Substitutions in an antibody Fv against FlgN

Target, the FlgN protein of Candidatus Kryptonia: MKKFNSNTQLVQLIFDKLKEILELTLLIREMIVKEELETLPDHLSRREQKIEELSEFLNEFKKVKDKTMDPQRIRLEINAILDEVLKIDAENADNIREKMKRISEELNRLIERRKILNYLR

Starting Fv: VH: QVQLVQSGAEVKKPGASVKVSCKASGYSFTGYLMHWVRQAPGQGLEWMGYIRPADGYTKYHQNFKDRVTMTRDTSISTAYMELSRLRSDDTAVYYCAREDYSDKDYNKLEYWGQGTTVTVSS VL: DIVMSQSPSSLSASVGDRVTITCKSSQSVTLSYDGKNQLAWYQQKPGKSPKLLIYWASNRASGVPDRFSGSGSGTDFTLTISSLQPEDFATYYCQQRLGSYTFGQGTKLEIK

Predicted starting complex, target first:
Amino acid sequence: MKKFNSNTQLVQLIFDKLKEILELTLLIREMIVKEELETLPDHLSRREQKIEELSEFLNEFKKVKDKTMDPQRIRLEINAILDEVLKIDAENADNIREKMKRISEELNRLIERRKILNYLR
Amino acid sequence: QVQLVQSGAEVKKPGASVKVSCKASGYSFTGYLMHWVRQAPGQGLEWMGYIRPADGYTKYHQNFKDRVTMTRDTSISTAYMELSRLRSDDTAVYYCAREDYSDKDYNKLEYWGQGTTVTVSS
Amino acid sequence: DIVMSQSPSSLSASVGDRVTITCKSSQSVTLSYDGKNQLAWYQQKPGKSPKLLIYWASNRASGVPDRFSGSGSGTDFTLTISSLQPEDFATYYCQQRLGSYTFGQGTKLEIK
Repeated sequence: MKKFNSNTQLVQLIFDKLKEILELTLLIREMIVKEELETLPDHLSRREQKIEELSEFLNEFKKVKDKTMDPQRIRLEINAILDEVLKIDAENADNIREKMKRISEELNRLIERRKILNYLR
Repeated sequence: QVQLVQSGAEVKKPGASVKVSCKASGYSFTGYLMHWVRQAPGQGLEWMGYIRPADGYTKYHQNFKDRVTMTRDTSISTAYMELSRLRSDDTAVYYCAREDYSDKDYNKLEYWGQGTTVTVSS
Repeated sequence: DIVMSQSPSSLSASVGDRVTITCKSSQSVTLSYDGKNQLAWYQQKPGKSPKLLIYWASNRASGVPDRFSGSGSGTDFTLTISSLQPEDFATYYCQQRLGSYTFGQGTKLEIK
């Protein structure tokens, strides 16, 4: 369990991590749109690691009482950023499914053509 | 061309339930949130909640969370909003609206259904 | 909930007038980490669905005429119509999109 020097430091780590996750999610969207898919699994893995680190920070945040902080506002902004990540990721998942469907249909057409050619031989 | 087509007008008695449908076309239904917004006669717009069609996750406004159920059927690209234990002040036009993303633009409700009038009268 | 208050509730204006509508929120709708304003403006004509005009407080939606502009940050936002046209007589709503997605009560713009 990682200890933090102050609640302000923990809050900054949370928002820095949220920013990293959002930026990586937007990069993943760009990669999918451009069909630059070779490194996509590596980027998804890096994002998963950042989500795990965020989860650790959020668990520490739940344990901390600080009357000088505005925890309701902090939670509101965390949820707003997470909601944006989830919205973009729903689009990402849908877009990759459509591209994989198109690739699968093309491959199936090539396979059926190959079967016909083999039969004629 | 994104299109949201809602079910027809309904007349209900107090205590009943109503289920409004919103059929989506022209885009991939599971990729975008669907919001529900209502408007009582002569009144402003009131956000009720949204559904994420991919997995059915919902977020409801606290004023409705005990009475509203939002669902979807991905096989027919249709979202549903059901409001139970109807009261006369639930008389309103109910809209579905899609969360829109366009290039790098997001966080907006650009596409709306035509609205469904629900009248609750004793 | 973040409460959205619009002013005025209604106003009368003539074609060609410059019109300003304000929207105040009970707390900041500016997201701290990137400074983006989680605020949208909508136009609604009687019997019609709302039409998006402005998102992120100042970005015009596709097809919205240049006479519509939005400004502000934090808790104070403004929709401006620089030269009112006959088709601009409608009710205008702001919406915060930081949490719970609440709308202002509306501003009815009528022909003088």

The site lay on a helical surface of FlgN. In the starting design, light-chain CDR-L1 hydrogen-bonded to R73 and E77 and rested against K19, L22 and I81, while CDR-L3 covered L76. The heavy chain faced a charged stretch that included D83, E84, K87 and D94. Binder residues carry the prefix H: or L:, target residues have none, and numbering is sequential along each chain. Every structure and effect on binding described here was computed, so each is a plausible estimate with no measurement behind it.

Each variant was compared with the reference, meaning the best design up to that point, initially the starting Fv.

Variant 1. L:S28G was predicted to weaken binding. The CDR-L1 serine had hydrogen-bonded to R73 through its backbone, and the variant could not be placed reliably on the target. Glycine retains the atoms for that bond, so the cost may have come from a more flexible loop.

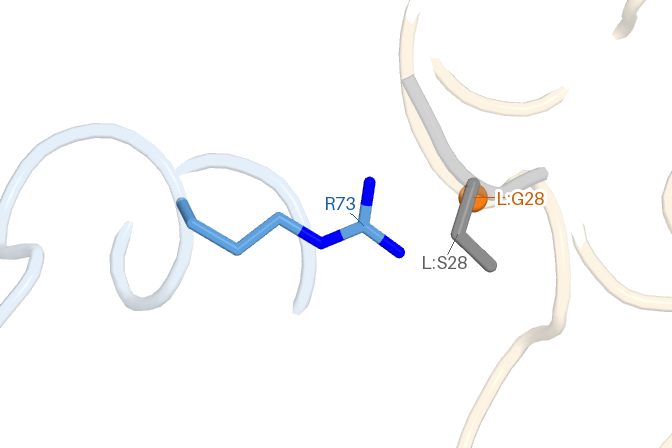
L:S28G is overlaid on the reference pose near R73, with the old side chain in gray, the new residue in orange and the target in blue. Here and below, any dashes link polar atoms that lie close in one sampled model; the text follows the consensus of the predictions, so the two can differ.

Variant 2. With L:L98F, predicted affinity decreased. This CDR-L3 leucine had lain against L76, and no dependable pose emerged with phenylalanine. Both residues are hydrophobic, which suggests that the larger, rigid ring was a poor match in shape.

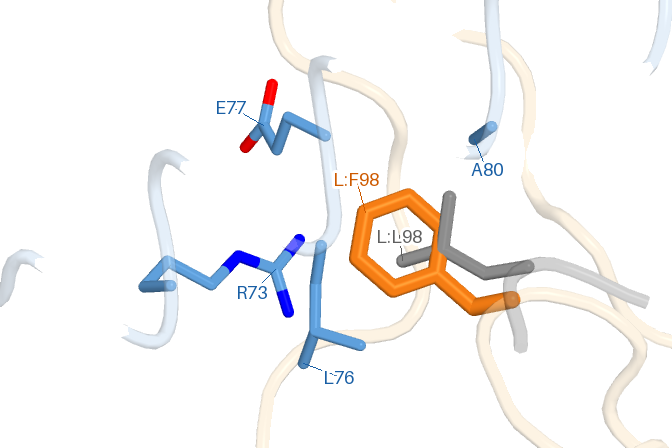
L:L98F is shown with target R73, L76, E77 and A80.

Variant 3. H:N107D/L:S28K was predicted to weaken binding greatly. H:N107 in CDR-H3 had only grazed E84, while L:S28 had bonded to R73. The variant's placement was uncertain, but each substitution could have brought like charges together, aspartate near E84 and lysine near R73. Their effects could not be separated.

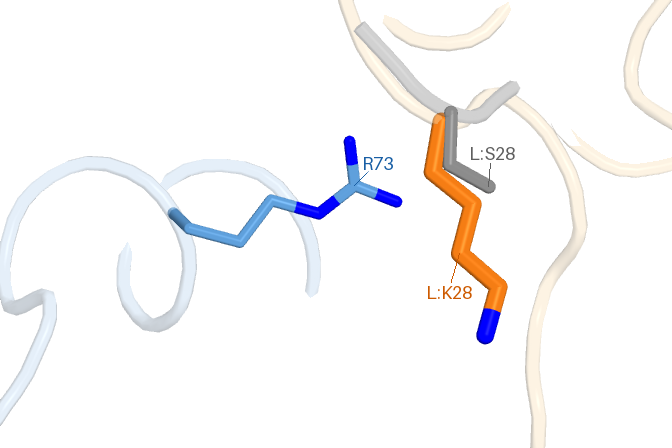
L:S28K is superimposed on the reference pose beside R73.

Variant 4. H:D55N/L:L98F lowered predicted affinity. H:D55 in CDR-H2 had made no consistent target contact, and the new complex was too uncertain to interpret. Replacing the leucine against L76 had already been unfavorable alone, so it probably contributed here, and removing the heavy-chain charge did not rescue it.

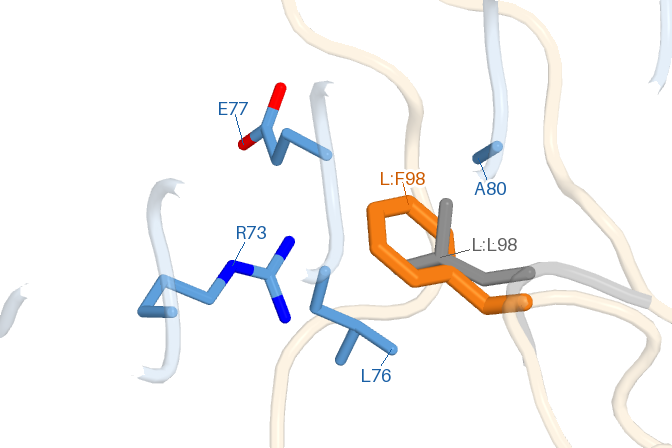
Target R73, L76, E77 and A80 are drawn around L:L98F.

Variant 5. Predicted affinity decreased with L:S28R. No reliable pose showed what became of the backbone bond to R73. Repulsion between two arginines is plausible, but glycine had also been unfavorable, so a broader inference is that a small, polar serine suited this loop's shape. The starting Fv remained the reference.

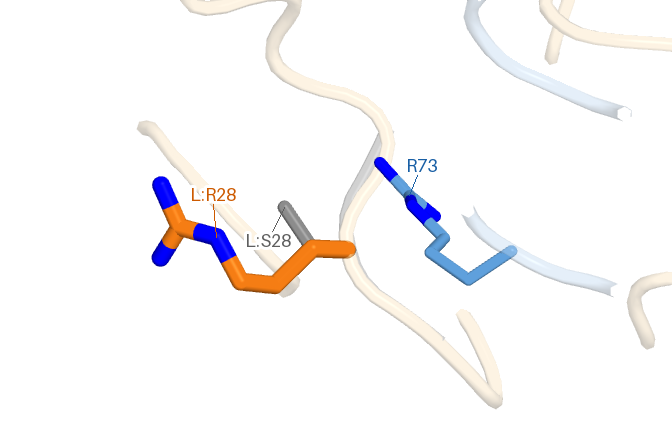
L:S28R is laid onto the reference pose next to R73.

Variant 6. H:E99L was predicted to strengthen binding and became the reference. The CDR-H3 glutamate had formed a salt bridge with K87 while sitting close to the like-charged E84; leucine made no lasting target contact. Elsewhere, H:G31 gained a backbone bond to D94, H:R52 packed against L86 and H:D100 against K87. H:L33 and L:Y101 lost their contacts with K87, and the positive L:R97 no longer lay near it. Relief of repulsion may have outweighed the lost bridge in this background.

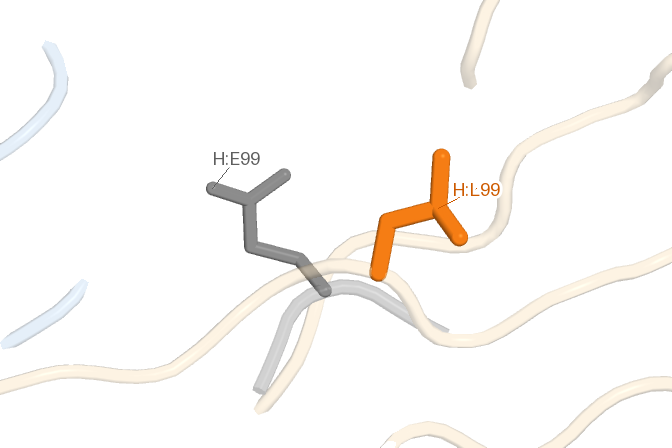
H:E99L is shown with the earlier binder laid onto the new pose and no target residue near enough to draw.

Variant 7. H:A54V left predicted affinity about the same and was not kept. In CDR-H2, valine packed against A90, which alanine had only brushed. H:R52 also reached A90, H:T30 bonded to R97 and H:K59 paired with D83, but the H:G31 bond to D94 and an H:D100 salt bridge to K87 disappeared. The gains and losses apparently balanced.

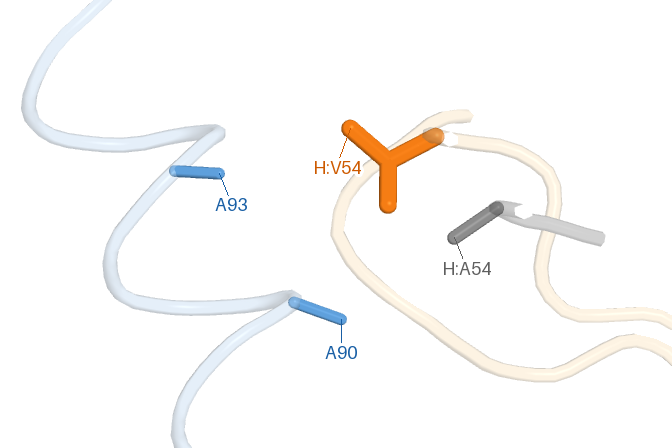
H:A54V is shown beside target A90 and A93.

Variant 8. H:Y50H made little difference to predicted binding, and the reference stood. The CDR-H2 tyrosine had been in marginal contact with D83, and histidine found no steady partner. Neither ring seemed to contribute much directly.

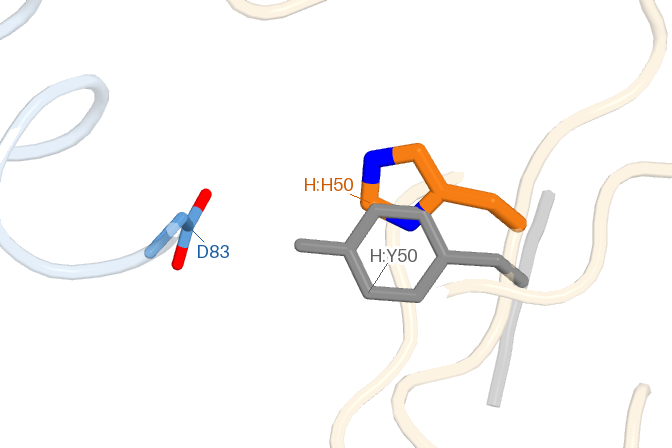
H:Y50H is drawn with target D83.

Variant 9. With H:L33N/L:Y33L, predicted affinity increased, and both substitutions were carried forward. In CDR-L1, tyrosine had packed against L22 and I81, whereas leucine lay against K19 and I81. In CDR-H1, asparagine lightly touched K87, where leucine had lacked a stable contact, and H:K59 gained a salt bridge to D83. The light-chain leucine plausibly suited I81 and the hydrocarbon stem of K19, but neither substitution was tested alone.

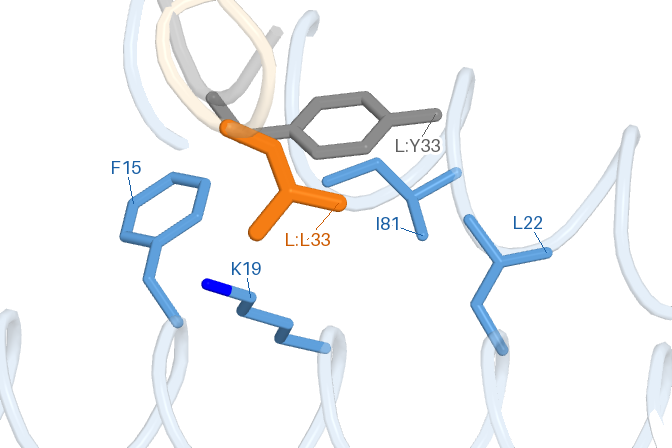
L:Y33L is shown among target F15, K19, L22 and I81.

Variant 10. H:S28G/H:D105R was predicted to strengthen binding, making it the next reference. Glycine in CDR-H1 gave up serine's hydrogen bond to D94, and neither residue at H:105 in CDR-H3 held a steady target contact. H:Y106 gained packing against V33, while H:K108 approached the like-charged R29. Also lost were the H:T30 bond to D94, H:D100 packing against K87 and an H:D103 salt bridge to R29. These contacts did not explain the improvement or show which substitution produced it.

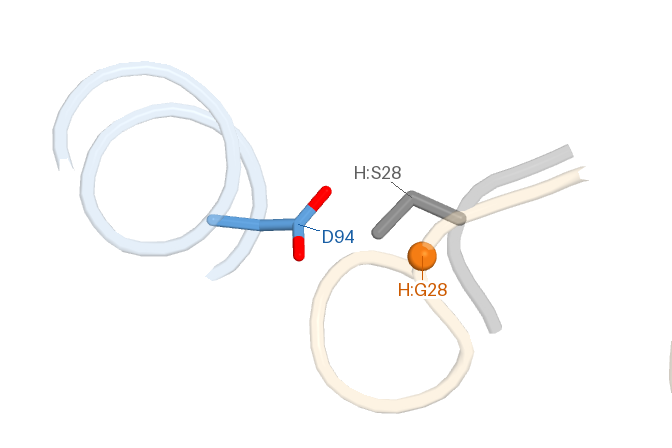
H:S28G is shown next to target D94.

Variant 11. L:S32Y/L:L98V caused a large decrease in predicted affinity. Serine in CDR-L1 had held E77 through both backbone and side chain. Tyrosine kept only the backbone bond there, while bonding to Q12 and packing against F15; valine still contacted L76. H:D103 regained its bridge to R29, but L:L31 lost its packing against I81. The new contacts may have been poor compensation for a disturbed fit around E77 and I81, although the shorter valine could also have contributed.

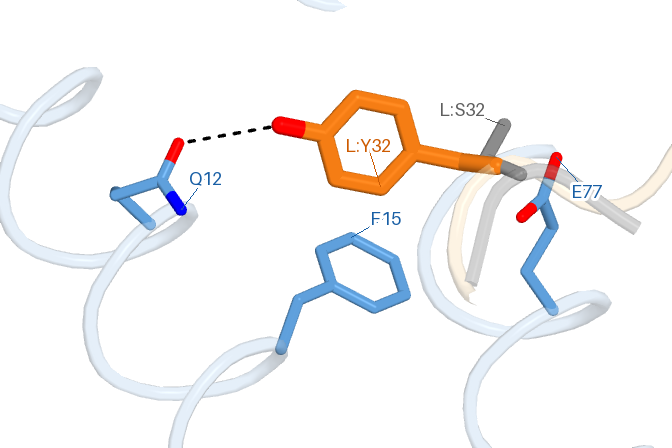
L:S32Y is drawn with target Q12, F15 and E77.

Variant 12. H:L99E increased predicted affinity and was adopted as the reference. The restored glutamate packed against K87 and formed the salt bridge that leucine could not. H:T30 bonded to D94 again, the H:K104 backbone bonded to R29, and H:R105 packed against E84. H:Y106 left V33, and H:K108 lost both its proximity to R29 and a bridge to E91. Since the opposite substitution had helped in variant 6, context evidently mattered. One possibility is that H:R105, paired with E84, now offset the repulsion felt by H:E99.

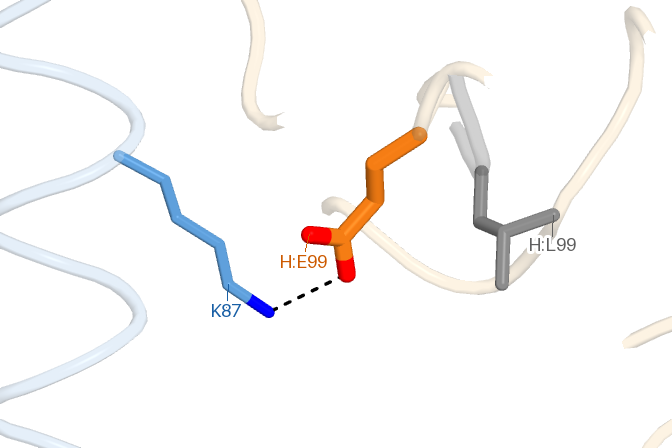
H:L99E is shown beside target K87.

Variant 13. H:R105Y/L:L33E was predicted to weaken binding sharply. The Fv adopted a different pose. H:Y105 lay against R29, replacing arginine's packing and salt bridge at E84, while L:E33 met V33 and paired with K99 instead of contacting K19 and I81. Removing a charge pair while placing a carboxylate at a hydrophobic contact may have undermined the original arrangement.

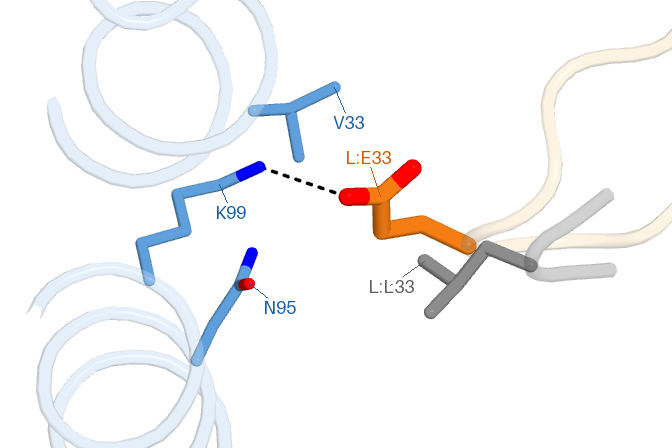
L:L33E is shown with target V33, N95 and K99, with the earlier binder laid onto the new pose.

Variant 14. Predicted affinity fell with H:G31L/H:R105Y. Glycine in CDR-H1 had skimmed K87, A90, E91 and D94, whereas leucine pressed against the charged D94. Tyrosine packed against L22, L26 and E84 but could not reproduce arginine's salt bridge, and H:T30 lost a bond to R97. Either the missing charge or the added bulk beside D94 could have been responsible.

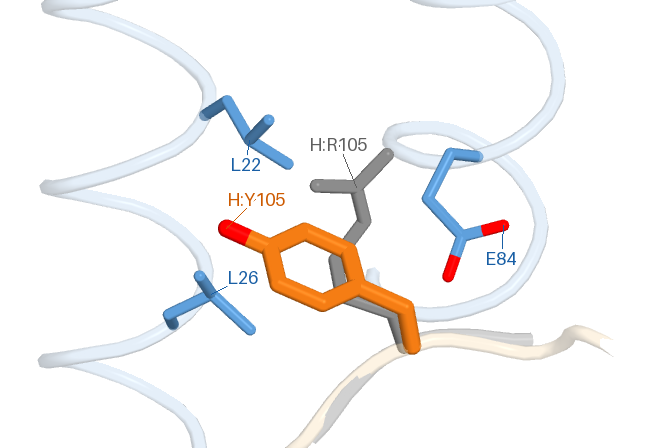
H:R105Y is drawn with target L22, L26 and E84.

Variant 15. L:S32R was predicted to weaken binding severely. Serine had hydrogen-bonded to E77, and the arginine variant yielded no trustworthy pose. An opposite charge might seem a natural partner for E77, but this position probably needed a short side chain that let both hydroxyl and backbone approach, a reading consistent with variant 11.

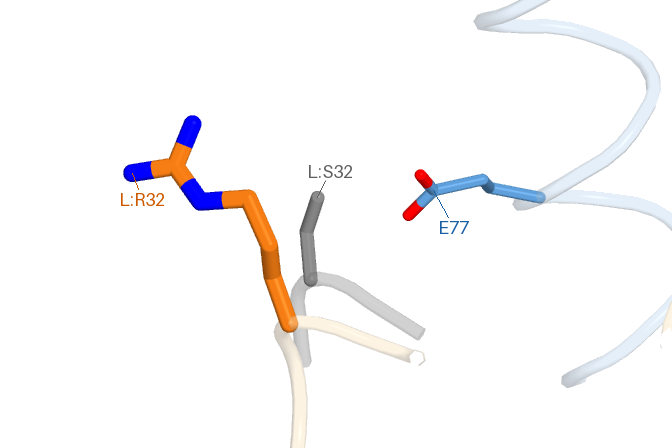
L:S32R is overlaid on the reference pose beside E77.

Variant 16. With L:S28N/L:S32R, predicted affinity decreased greatly. The serines had bonded to R73 and E77, respectively, and the variant could not be positioned with confidence. L:S32R alone had produced a large loss, so the effect of asparagine remained unresolved.

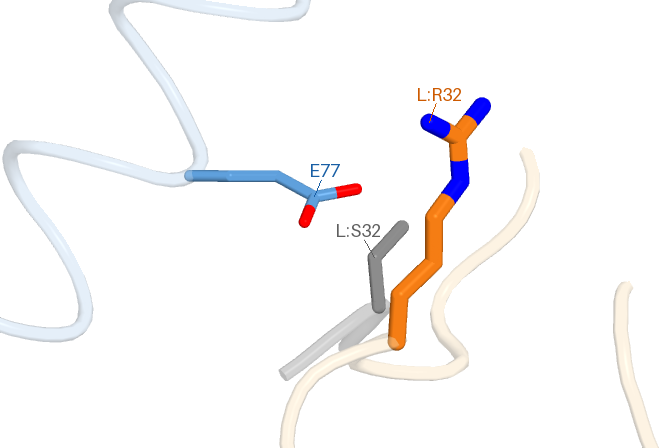
L:S32R from the paired substitution is laid onto the reference pose near E77.

The best design overall was variant 12, which differed from the start by H:S28G/H:L33N/H:D105R/L:Y33L, with H:99 back at glutamate. Its interface was modelled with confidence, and it was predicted to bind far more strongly than the starting Fv.

Final Fv: VH: QVQLVQSGAEVKKPGASVKVSCKASGYGFTGYNMHWVRQAPGQGLEWMGYIRPADGYTKYHQNFKDRVTMTRDTSISTAYMELSRLRSDDTAVYYCAREDYSDKRYNKLEYWGQGTTVTVSS VL: DIVMSQSPSSLSASVGDRVTITCKSSQSVTLSLDGKNQLAWYQQKPGKSPKLLIYWASNRASGVPDRFSGSGSGTDFTLTISSLQPEDFATYYCQQRLGSYTFGQGTKLEIK

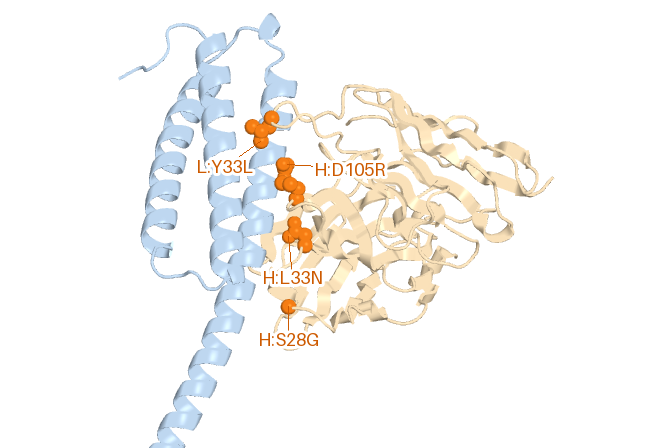
The final complex is shown with FlgN in pale blue, the Fv in pale orange and the side chains that differ from the start as orange spheres.

On the light chain, the predictions favored a closely fitted CDR-L1. L:Q27 and the backbones of L:S28 and L:T30 bonded to R73, and the small L:S32 held E77. Leucines supplied the packing: L:L31 against E77 and I81, L:L33 against K19 and I81, and L:L98 against L76. Every variant that replaced L:S28, L:S32 or L:L98 had lower predicted affinity. The clearest things to avoid were glycine or arginine at L:28, arginine at L:32 and phenylalanine at L:98; evidence against an acid at L:33 came only from a paired substitution.

On the heavy chain, the predictions favored complementary charges, with H:E99 facing K87 and H:R105 facing E84, best evaluated together because the preference at H:99 depended on its background. Around them, H:T30 bonded to D94 and R97, H:Y101 and H:Y106 bonded to E91, and H:R52 covered L86 and A90. H:50 and H:54 tolerated the substitutions tried without benefit. Both variants with tyrosine at H:105 were disfavored, and overall the predictions supported keeping the polar partners of E77 and E84 over exchanging them for aromatic packing.